The target is a rhodanese domain-containing protein from Phycisphaerales, and the sequence used here may be just one domain of it.

Target sequence: MNDRPALTDQGLPERYFLKEEWELTPRNVKAMLDAGEDFVLIDCRMEQEYQLVHIAGSTLHILQKIGDDLPDLVDDYADKKVVCYCHHGARSMQMTAILRDAGVPDTWAMAGGIDLWAIDIEPGMVRY

The site combines several loops with neighbouring helices and offers a mix of polar, charged and hydrophobic groups. An 85-residue minibinder faces it with helices 3 and 4 and the loop between them.

Starting binder: MEREFREKLAEFLEVLREEAERRGPEYERAYREFARAGSEAEARRLLRRYSRLLDEASNANYLPYHAQNVLYFAGRLERARRAAQ

Here is the predicted structure of the unmutated complex.
Amino acid sequence: MNDRPALTDQGLPERYFLKEEWELTPRNVKAMLDAGEDFVLIDCRMEQEYQLVHIAGSTLHILQKIGDDLPDLVDDYADKKVVCYCHHGARSMQMTAILRDAGVPDTWAMAGGIDLWAIDIEPGMVRY
Amino acid sequence: MEREFREKLAEFLEVLREEAERRGPEYERAYREFARAGSEAEARRLLRRYSRLLDEASNANYLPYHAQNVLYFAGRLERARRAAQ
């Protein structure tokens, strides 16, 4: 198991292909939080994952249930910057596409998910 | 765009096959369905169906990152084909 990969100067594993028009790195997101920037951080994982560990300040919007919440979420966030994360980045890429298509154009996925966050940003955080 | 999608899909399939050999029948089913996917739209549908499985997988061989690459390139290709029609 590659529990702690070597990271590039951007804080990404060497094998990670960053999609610049869709993704922000964990370091980007940490800098936004530290600066007090006005954005919404969405955790799109399952309830059980959120209860185990989550990034402080995140709001849970489960990808599999997003259809029920989407109209209200668009109403609330259409003019906001939104960053989505999941465990490793696949679910949040899907959520980003859904939100952009629904009318939240400034939506991004956090590269590497909470797992990379736990490696590079909060090393004491539970990893699973 | 089709070449990039096919390359990423092939890389993903190799890693998924390796994971299926180590894991149980759910990964084997996913591998079989992805191996039969004939289009970028089918690949995207399967990635949605298996999104939790793929994102929860061990990252030792970077399976979740490969899945995300396929999603990205499949989406680009699908959008480009629709625009051309």
């Amino acid at each position: 198991m590659n529990d702690r990969p070597a990271l590039t100067d951007q804080g990404l594993p060497e094998r990670y292909f960053l999609k610049e028009e869709w993704e922000l790195t964990p370091r980007n997101v940490k800098a936004m939080l530290d600066a007090g920037e006005d954005f919404v951080l969405i955790d799109c994982r399952m309830e059980q994952e959120y209860q185990l560990v989550h990034i402080a300040g995140s709001t849970l919007h489960i990808l599999q249930k997003i259809g029920d919440d989407l109209p209200d979420l668009v109403d609330d966030y259409a003019d906001k910057k939104v960053v989505c994360y999941c465990h490793h980045g696949a679910r949040s890429m899907q959520m980003t596409a859904i939100l952009r298509d629904a009318g939240v154009p400034d939506t991004w996925a956090m590269a590497g998910g909470i797992d990379l966050w736990a490696i590079d940003i909060e090393p004491g955080m539970v990893r699973y | 765009m089709e070449r990039e999608f096919r390359e990423k899909l092939a890389e993903f399939l190799e890693v998924l096959r390796e994971e299926a050999e180590r894991r149980g029948p759910e990964y084997e089913r996913a591998y079989r369905e992805f191996a039969r996917a004939g289009s970028e739209a089918e690949a995207r549908r399967l990635l949605r169906r298996y999104s939790r499985l793929l994102d929860e997988a061990s990252n030792a061989n970077y399976l979740p990152y490969h899945a995300q690459n396929v999603l990205y390139f499949a989406g680009r290709l699908e959008r480009a084909r629709r625009a051309a029609q």

All structures and outcomes here are model predictions, so experiments might tell a different story. Each candidate makes its changes to the baseline, the best binder so far, and the changes are carried forward only if it outranks that baseline.

## Candidate 1: positions 47 and 65

The variant with p.Leu47His and p.Tyr65Ile is predicted to associate far less readily than the baseline. The binder's Tyr65, on helix 4, rests against target Pro13, Tyr16 and His88, while Leu47, on helix 3, only grazes target Gln94. The variant cannot be placed reliably. Swapping a broad ring for a branched side chain may spoil the fit, but the histidine could also contribute.

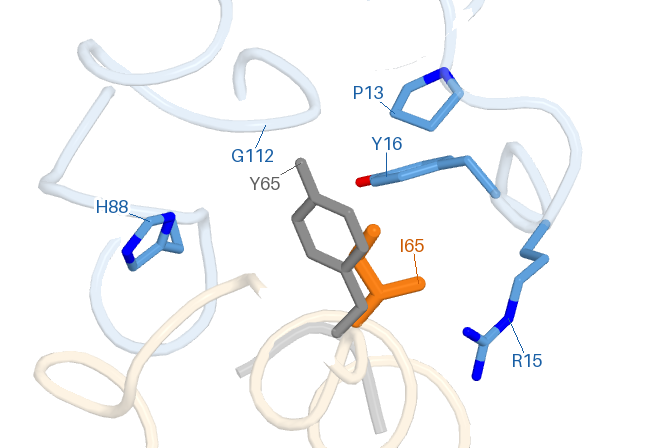
The p.Tyr65Ile change, with the old side chain gray, the new one orange and target residues, including Pro13, Tyr16 and His88, blue. These views use one predicted model apiece and draw its polar contacts as dashes; only those that persist from model to model count as bonds in the text.

## Candidate 2: position 55

One change is made to helix 3: p.Asp55Leu. The predicted outcome for binding is a steep decline. The binder's Asp55 hydrogen-bonds to the target backbone at His87, His88, Gly89 and Ala90, and forms a salt bridge with target Arg91. Backbone NH groups beside a positive charge make a natural cradle for a carboxylate. Leucine can make neither interaction, which probably explains why no dependable complex emerges.

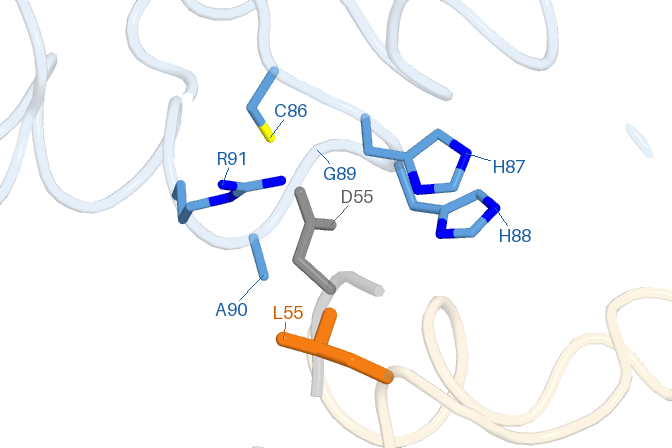
The p.Asp55Leu change beside the target stretch from Cys86 to Arg91.

## Candidate 3: position 51

For p.Ser51Gly, the model expects binding to hold. The binder's Ser51, on helix 3, hydrogen-bonds to target Gln64, whereas glycine makes no lasting contact. That bond seems dispensable, perhaps because water serves the glutamine equally well. The baseline keeps its serine.

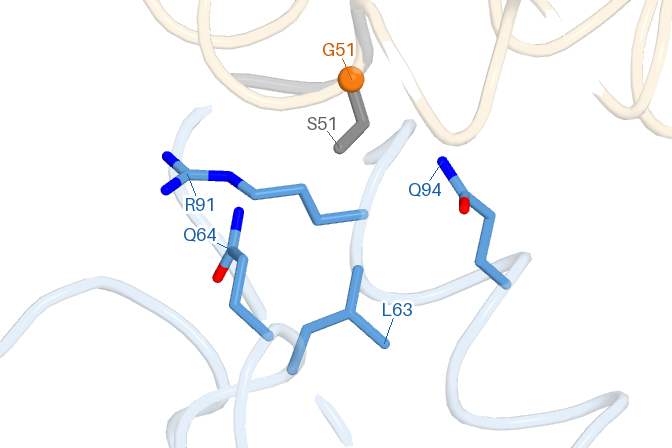
The p.Ser51Gly change near target Leu63, Gln64, Arg91 and Gln94.

## Candidate 4: positions 59 and 73

With p.Asn59Ser and p.Phe73Trp, the binder is predicted to associate about as readily as the baseline. Loop position 59 still touches target His88, and position 73, on helix 4, still meets target Phe17. A smaller polar residue and a larger aromatic one appear to do the same jobs, and neither is retained.

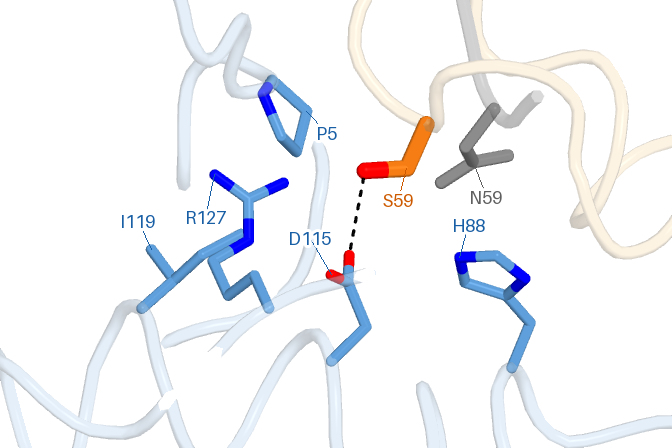
The p.Asn59Ser change near target Pro5, His88 and Arg127.

## Candidate 5: positions 55 and 68

The binder receives p.Asp55Asn and p.Gln68Leu. The computed outcome is a large loss of binding, with no trustworthy placement. Asparagine keeps roughly the shape of Asp55 but lacks the charge that pairs with target Arg91. On helix 4, leucine cannot reproduce Gln68's hydrogen bonds to target Tyr16, Lys19 and Glu23. Either loss could be responsible.

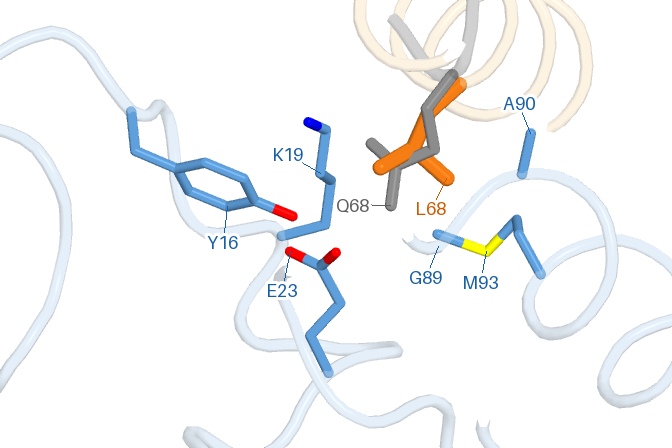
The p.Gln68Leu change among target Tyr16, Lys19, Glu23 and Met93.

## Candidate 6: position 66

For p.His66Ala, the model expects binding to rise. Neither side chain at this helix 4 position holds a steady contact, so the effect seems indirect. The binder shifts: Asp55 gains a hydrogen bond to target His87, though it nears the like-charged target Glu49, and Gln68 gains one to the backbone of target Gly89. Some contacts lapse, including Ser51's bond to target Gln64. Ala66 enters the baseline.

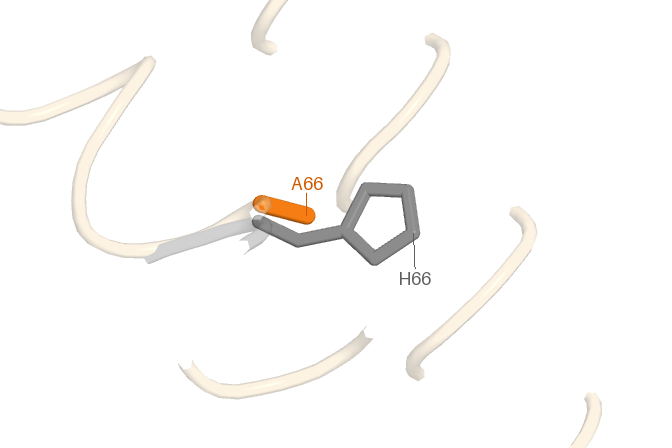
The p.His66Ala change, with no target residue close enough to draw.

## Candidate 7: positions 58 and 68

The variant carrying p.Ser58Gly and p.Gln68Arg is predicted to associate much less readily than the baseline. The binder's Gln68 hydrogen-bonds to target Lys19, Glu23 and Gly89, while loop residue Ser58 has no regular partner. No convincing complex remains. Arginine may be too long here, or unwelcome beside the target's lysine, although glycine could also loosen the loop.

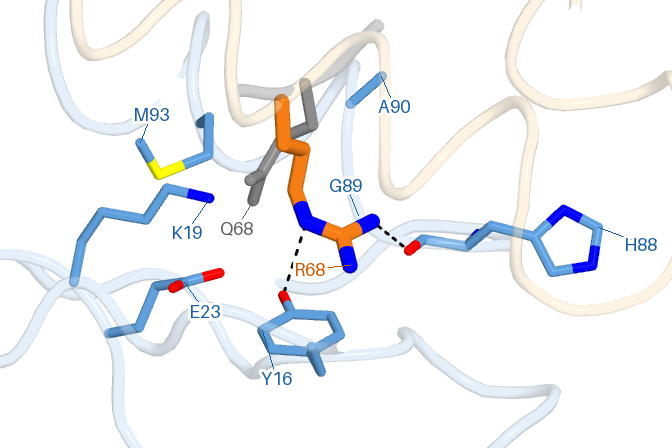
The p.Gln68Arg change near target Lys19, Glu23, Gly89 and Met93.

## Candidate 8: positions 61 and 79

Two changes are made: p.Asn61His and p.Arg79Lys. The predicted outcome is a sharp drop in binding. Unlike asparagine, the loop's new His61 reaches target Asp3, Arg4 and Pro5. Position 79, on helix 4, trades a faint contact with target Trp22 for one with target Asp101. Meanwhile, binder Asp55 loses its salt bridge to target Arg91, and binder Leu71 leaves target Ala90. New peripheral contacts apparently do not repay these central losses.

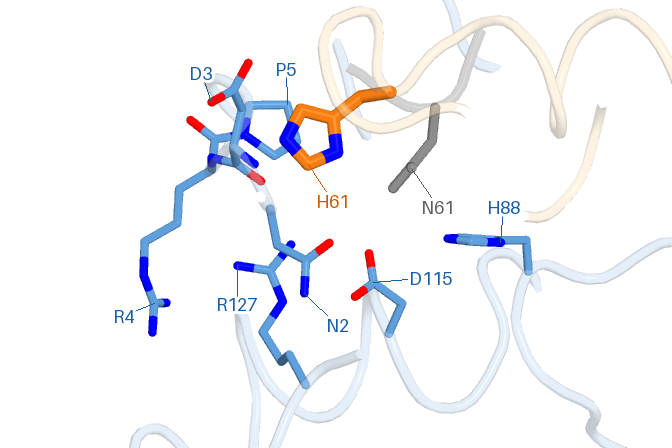
The p.Asn61His change beside target Asp3, Arg4 and Pro5.

## Candidate 9: position 79

For p.Arg79Glu, the model expects binding to stay about level. The binder's Arg79 only brushes target Trp22, and glutamate puts a negative charge near target Asp101. Elsewhere, binder Tyr62 gains a hydrogen bond to the backbone of target Arg15, while binder Leu71 parts from target Ala90. These effects may be small or may cancel. Arg79 stays.

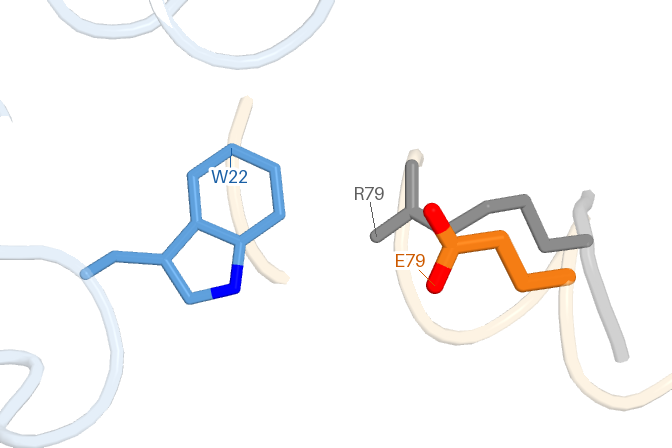
The p.Arg79Glu change beside target Trp22.

## Candidate 10: positions 51 and 75

With p.Ser51Ala and p.Gly75Glu, the binder is predicted to associate more readily than the baseline. Neither old residue has a steady partner. Now Ala51 lightly touches target Leu63, Arg91 and Gln94, and Glu75, on helix 4, lies against target Trp22.

The binder also shifts, so that its Leu47 backbone bonds to target Gln94, Arg48 meets target Ile98 and Arg52 meets target Met46, while the hydrogen bonds gained in candidate 6 disappear. Broader contact and more helix-friendly residues may both help. The changes cannot be credited separately, and both enter the baseline.

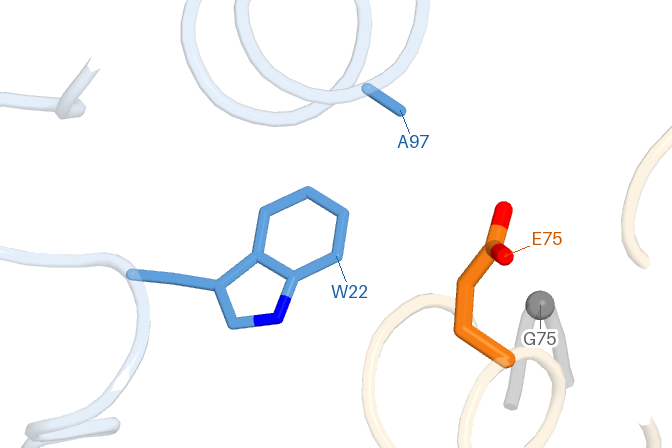
The p.Gly75Glu change near target Trp22 and Ala97.

## Candidate 11: positions 47 and 48

Helix 3 receives p.Leu47Asp and p.Arg48Phe. The computed outcome for binding is a severe decline. In the baseline, Leu47 bonds through its backbone to target Gln94, and Arg48 leans on target Ile98. Aspartate might weaken the helix, or a rigid ring might fit worse than flexible arginine, but the variant's position is too uncertain to tell.

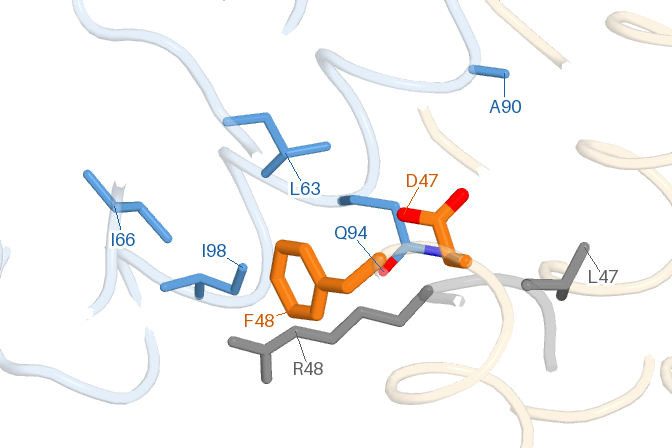
The p.Leu47Asp and p.Arg48Phe variant laid onto the earlier design's pose, near target Leu63, Gln94 and Ile98.

## Candidate 12: position 72

For p.Tyr72His, the model expects binding to fall sharply. The binder's Tyr72, on helix 4, nestles among target Phe17, Lys19, Trp22 and Met93. Histidine no longer reaches the tryptophan or methionine, and renewed contact between binder Gln68 and target Gly89 does not compensate. This patch seems to need a larger, more hydrophobic ring.

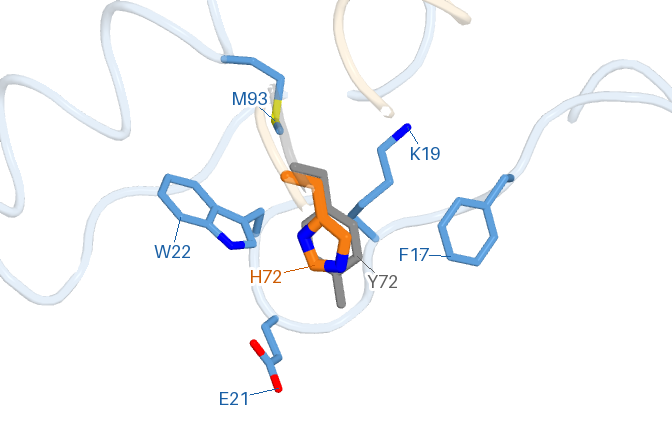
The p.Tyr72His change among target Phe17, Lys19, Trp22 and Met93.

## Candidate 13: positions 51 and 55

The p.Ala51Phe and p.Asp55Glu variant is predicted to associate far less readily than the baseline. Phe51 settles against target Arg91. Glu55 hydrogen-bonds to target His87 and His88 but lacks aspartate's backbone network and salt bridge. The binder moves, and helix 3 loses its hold on target Met46, Gln94 and Ile98. Glutamate is plausibly too long for the cradle, though the bulky phenylalanine may also displace the helix.

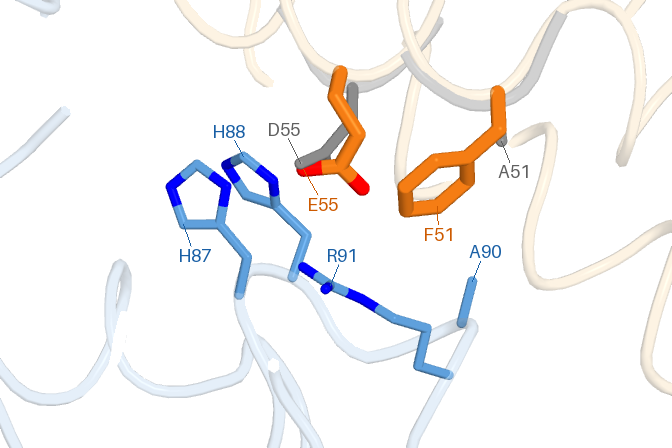
The p.Ala51Phe and p.Asp55Glu changes near target His87, His88, Ala90 and Arg91, with the old binder laid onto the new pose.

## Candidate 14: positions 52 and 60

The changes are p.Arg52Leu and p.Ala60Pro. The predicted outcome for binding is an improvement. On helix 3, Arg52 touches target Met46 but brings its positive charge near target Arg91. Leucine fits against both without that repulsion. Position 60 has no steady contact before or after, though proline may stiffen the loop. Either could supply the gain, and both enter the baseline.

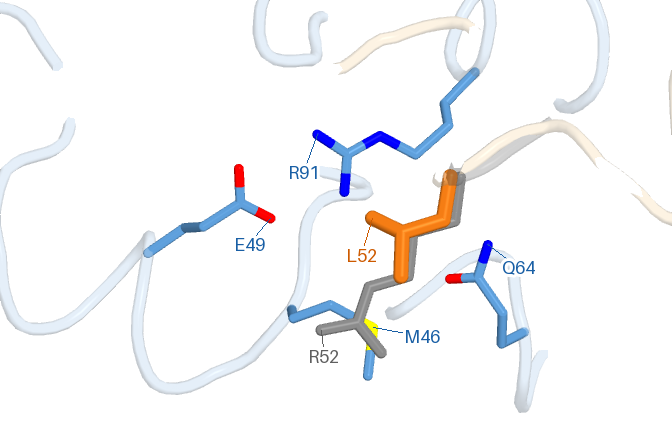
The p.Arg52Leu change near target Met46, Glu49, Gln64 and Arg91.

## Candidate 15: positions 52 and 61

For p.Leu52Glu with p.Asn61Lys, the model expects binding to fall. Glu52 keeps leucine's contact with target Met46 but touches target Gln64 instead of Arg91. In the loop, Lys61 replaces an unengaged asparagine and approaches the like-charged target Arg127. That repulsion, or a poorer partner for the methionine, could explain the decline.

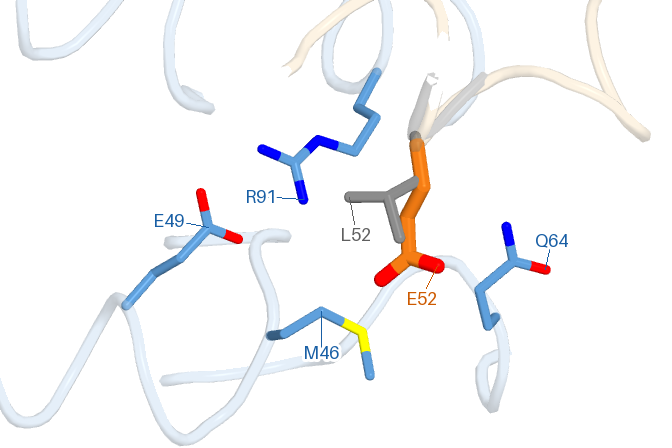
The p.Leu52Glu change near target Met46, Gln64 and Arg91.

## Candidate 16: positions 52 and 63

With p.Leu52Glu and p.Leu63Gly, the binder is predicted to associate less readily than the baseline. Glu52 preserves the contacts with target Met46 and Arg91 but sits near target Glu49. With both charges nearby on the target, a neutral residue may suit this spot best. Position 63, on helix 4, has no persistent contact in either form, yet glycine could contribute indirectly.

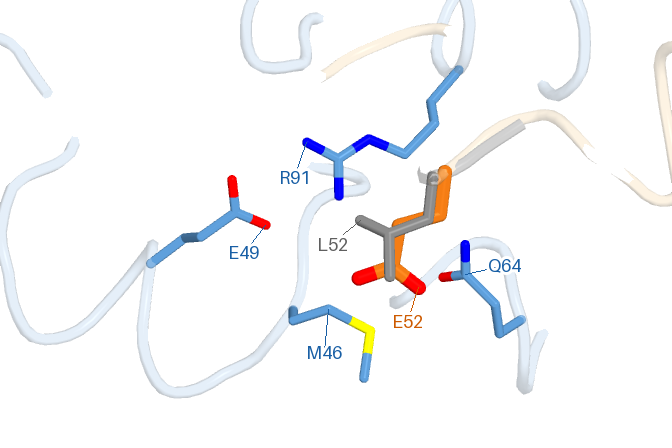
The p.Leu52Glu change beside target Met46, Glu49 and Arg91.

## Candidate 17: position 63

A single change is made: p.Leu63Gly. The computed outcome for binding is a large decline. Neither residue engages the target, and binder Pro60 even gains contact with target His88, so the contacts do not explain it. Glycine may destabilize helix 4. The drop is larger than when p.Leu52Glu accompanies it, a warning against simply adding predicted effects.

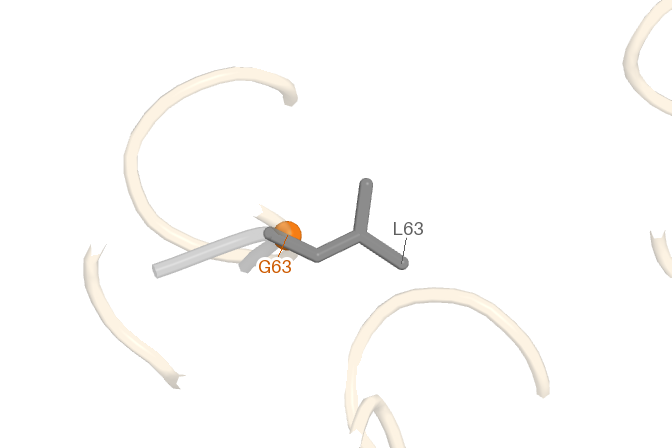
The p.Leu63Gly change, with no target residue near enough to show.

## Candidate 18: positions 60 and 61

For p.Pro60Ala with p.Asn61Leu, the model expects binding to fall. Neither loop position keeps a target contact before or after, but farther along the binder, Arg79 loses a salt bridge that the baseline now makes with target Asp101. An altered loop might reposition helix 4, though the cause remains unclear.

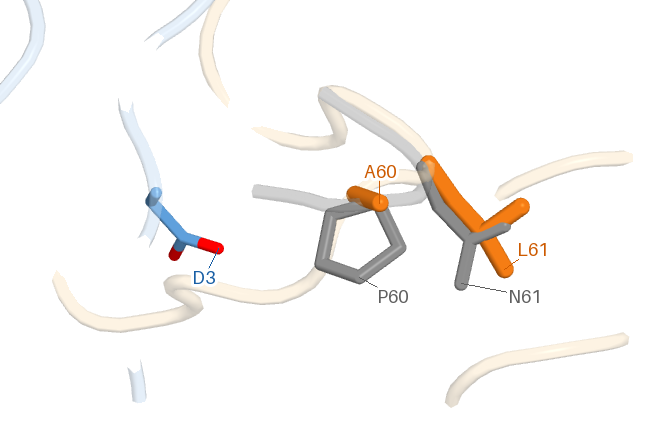
The p.Pro60Ala and p.Asn61Leu changes near target Asp3.

## The resulting design

The best design overall is candidate 14, which carries p.Ser51Ala, p.Arg52Leu, p.Ala60Pro, p.His66Ala and p.Gly75Glu. It is predicted to bind far better than the starting binder, and its interface is modelled with confidence.

Final binder: MEREFREKLAEFLEVLREEAERRGPEYERAYREFARAGSEAEARRLLRRYALLLDEASNPNYLPYAAQNVLYFAERLERARRAAQ

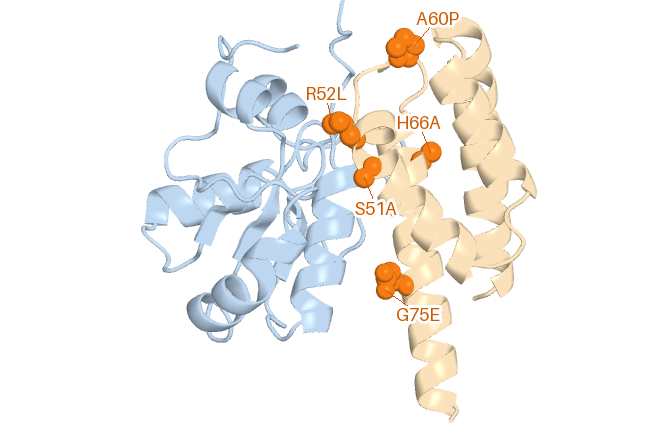
The whole final complex, with the target pale blue, the binder pale orange and side chains that differ from the start as orange spheres.

The predictions favor a short, negatively charged aspartate at binder position 55, held by the target backbone from His87 to Ala90 and by target Arg91. They also favor a large aromatic, tyrosine, at 72 against target Phe17, Lys19 and Trp22. Single changes support both. Glutamine at 68, bonding to target Tyr16, Lys19 and Glu23, and tyrosine at 65, against target Pro13 and Tyr16, also look important, though they are tested only in paired changes.

Around this core, again on paired evidence, the favored binder has a neutral, hydrophobic leucine at 52 against target Met46 and Arg91, a small residue at 51, and a side chain at 75 that reaches target Trp22. It keeps Leu47 and Arg48 beside target Gln94 and Ile98. Away from direct contact, the predictions prefer alanine at 66, leucine at 63 and possibly proline at 60.

They argue against removing the charge or extending the side chain at 55, shrinking the ring at 72, placing a charge at 52 or putting glycine at 63. Extra contacts at the rim appear to be a poor trade whenever the central aspartate loses its partners.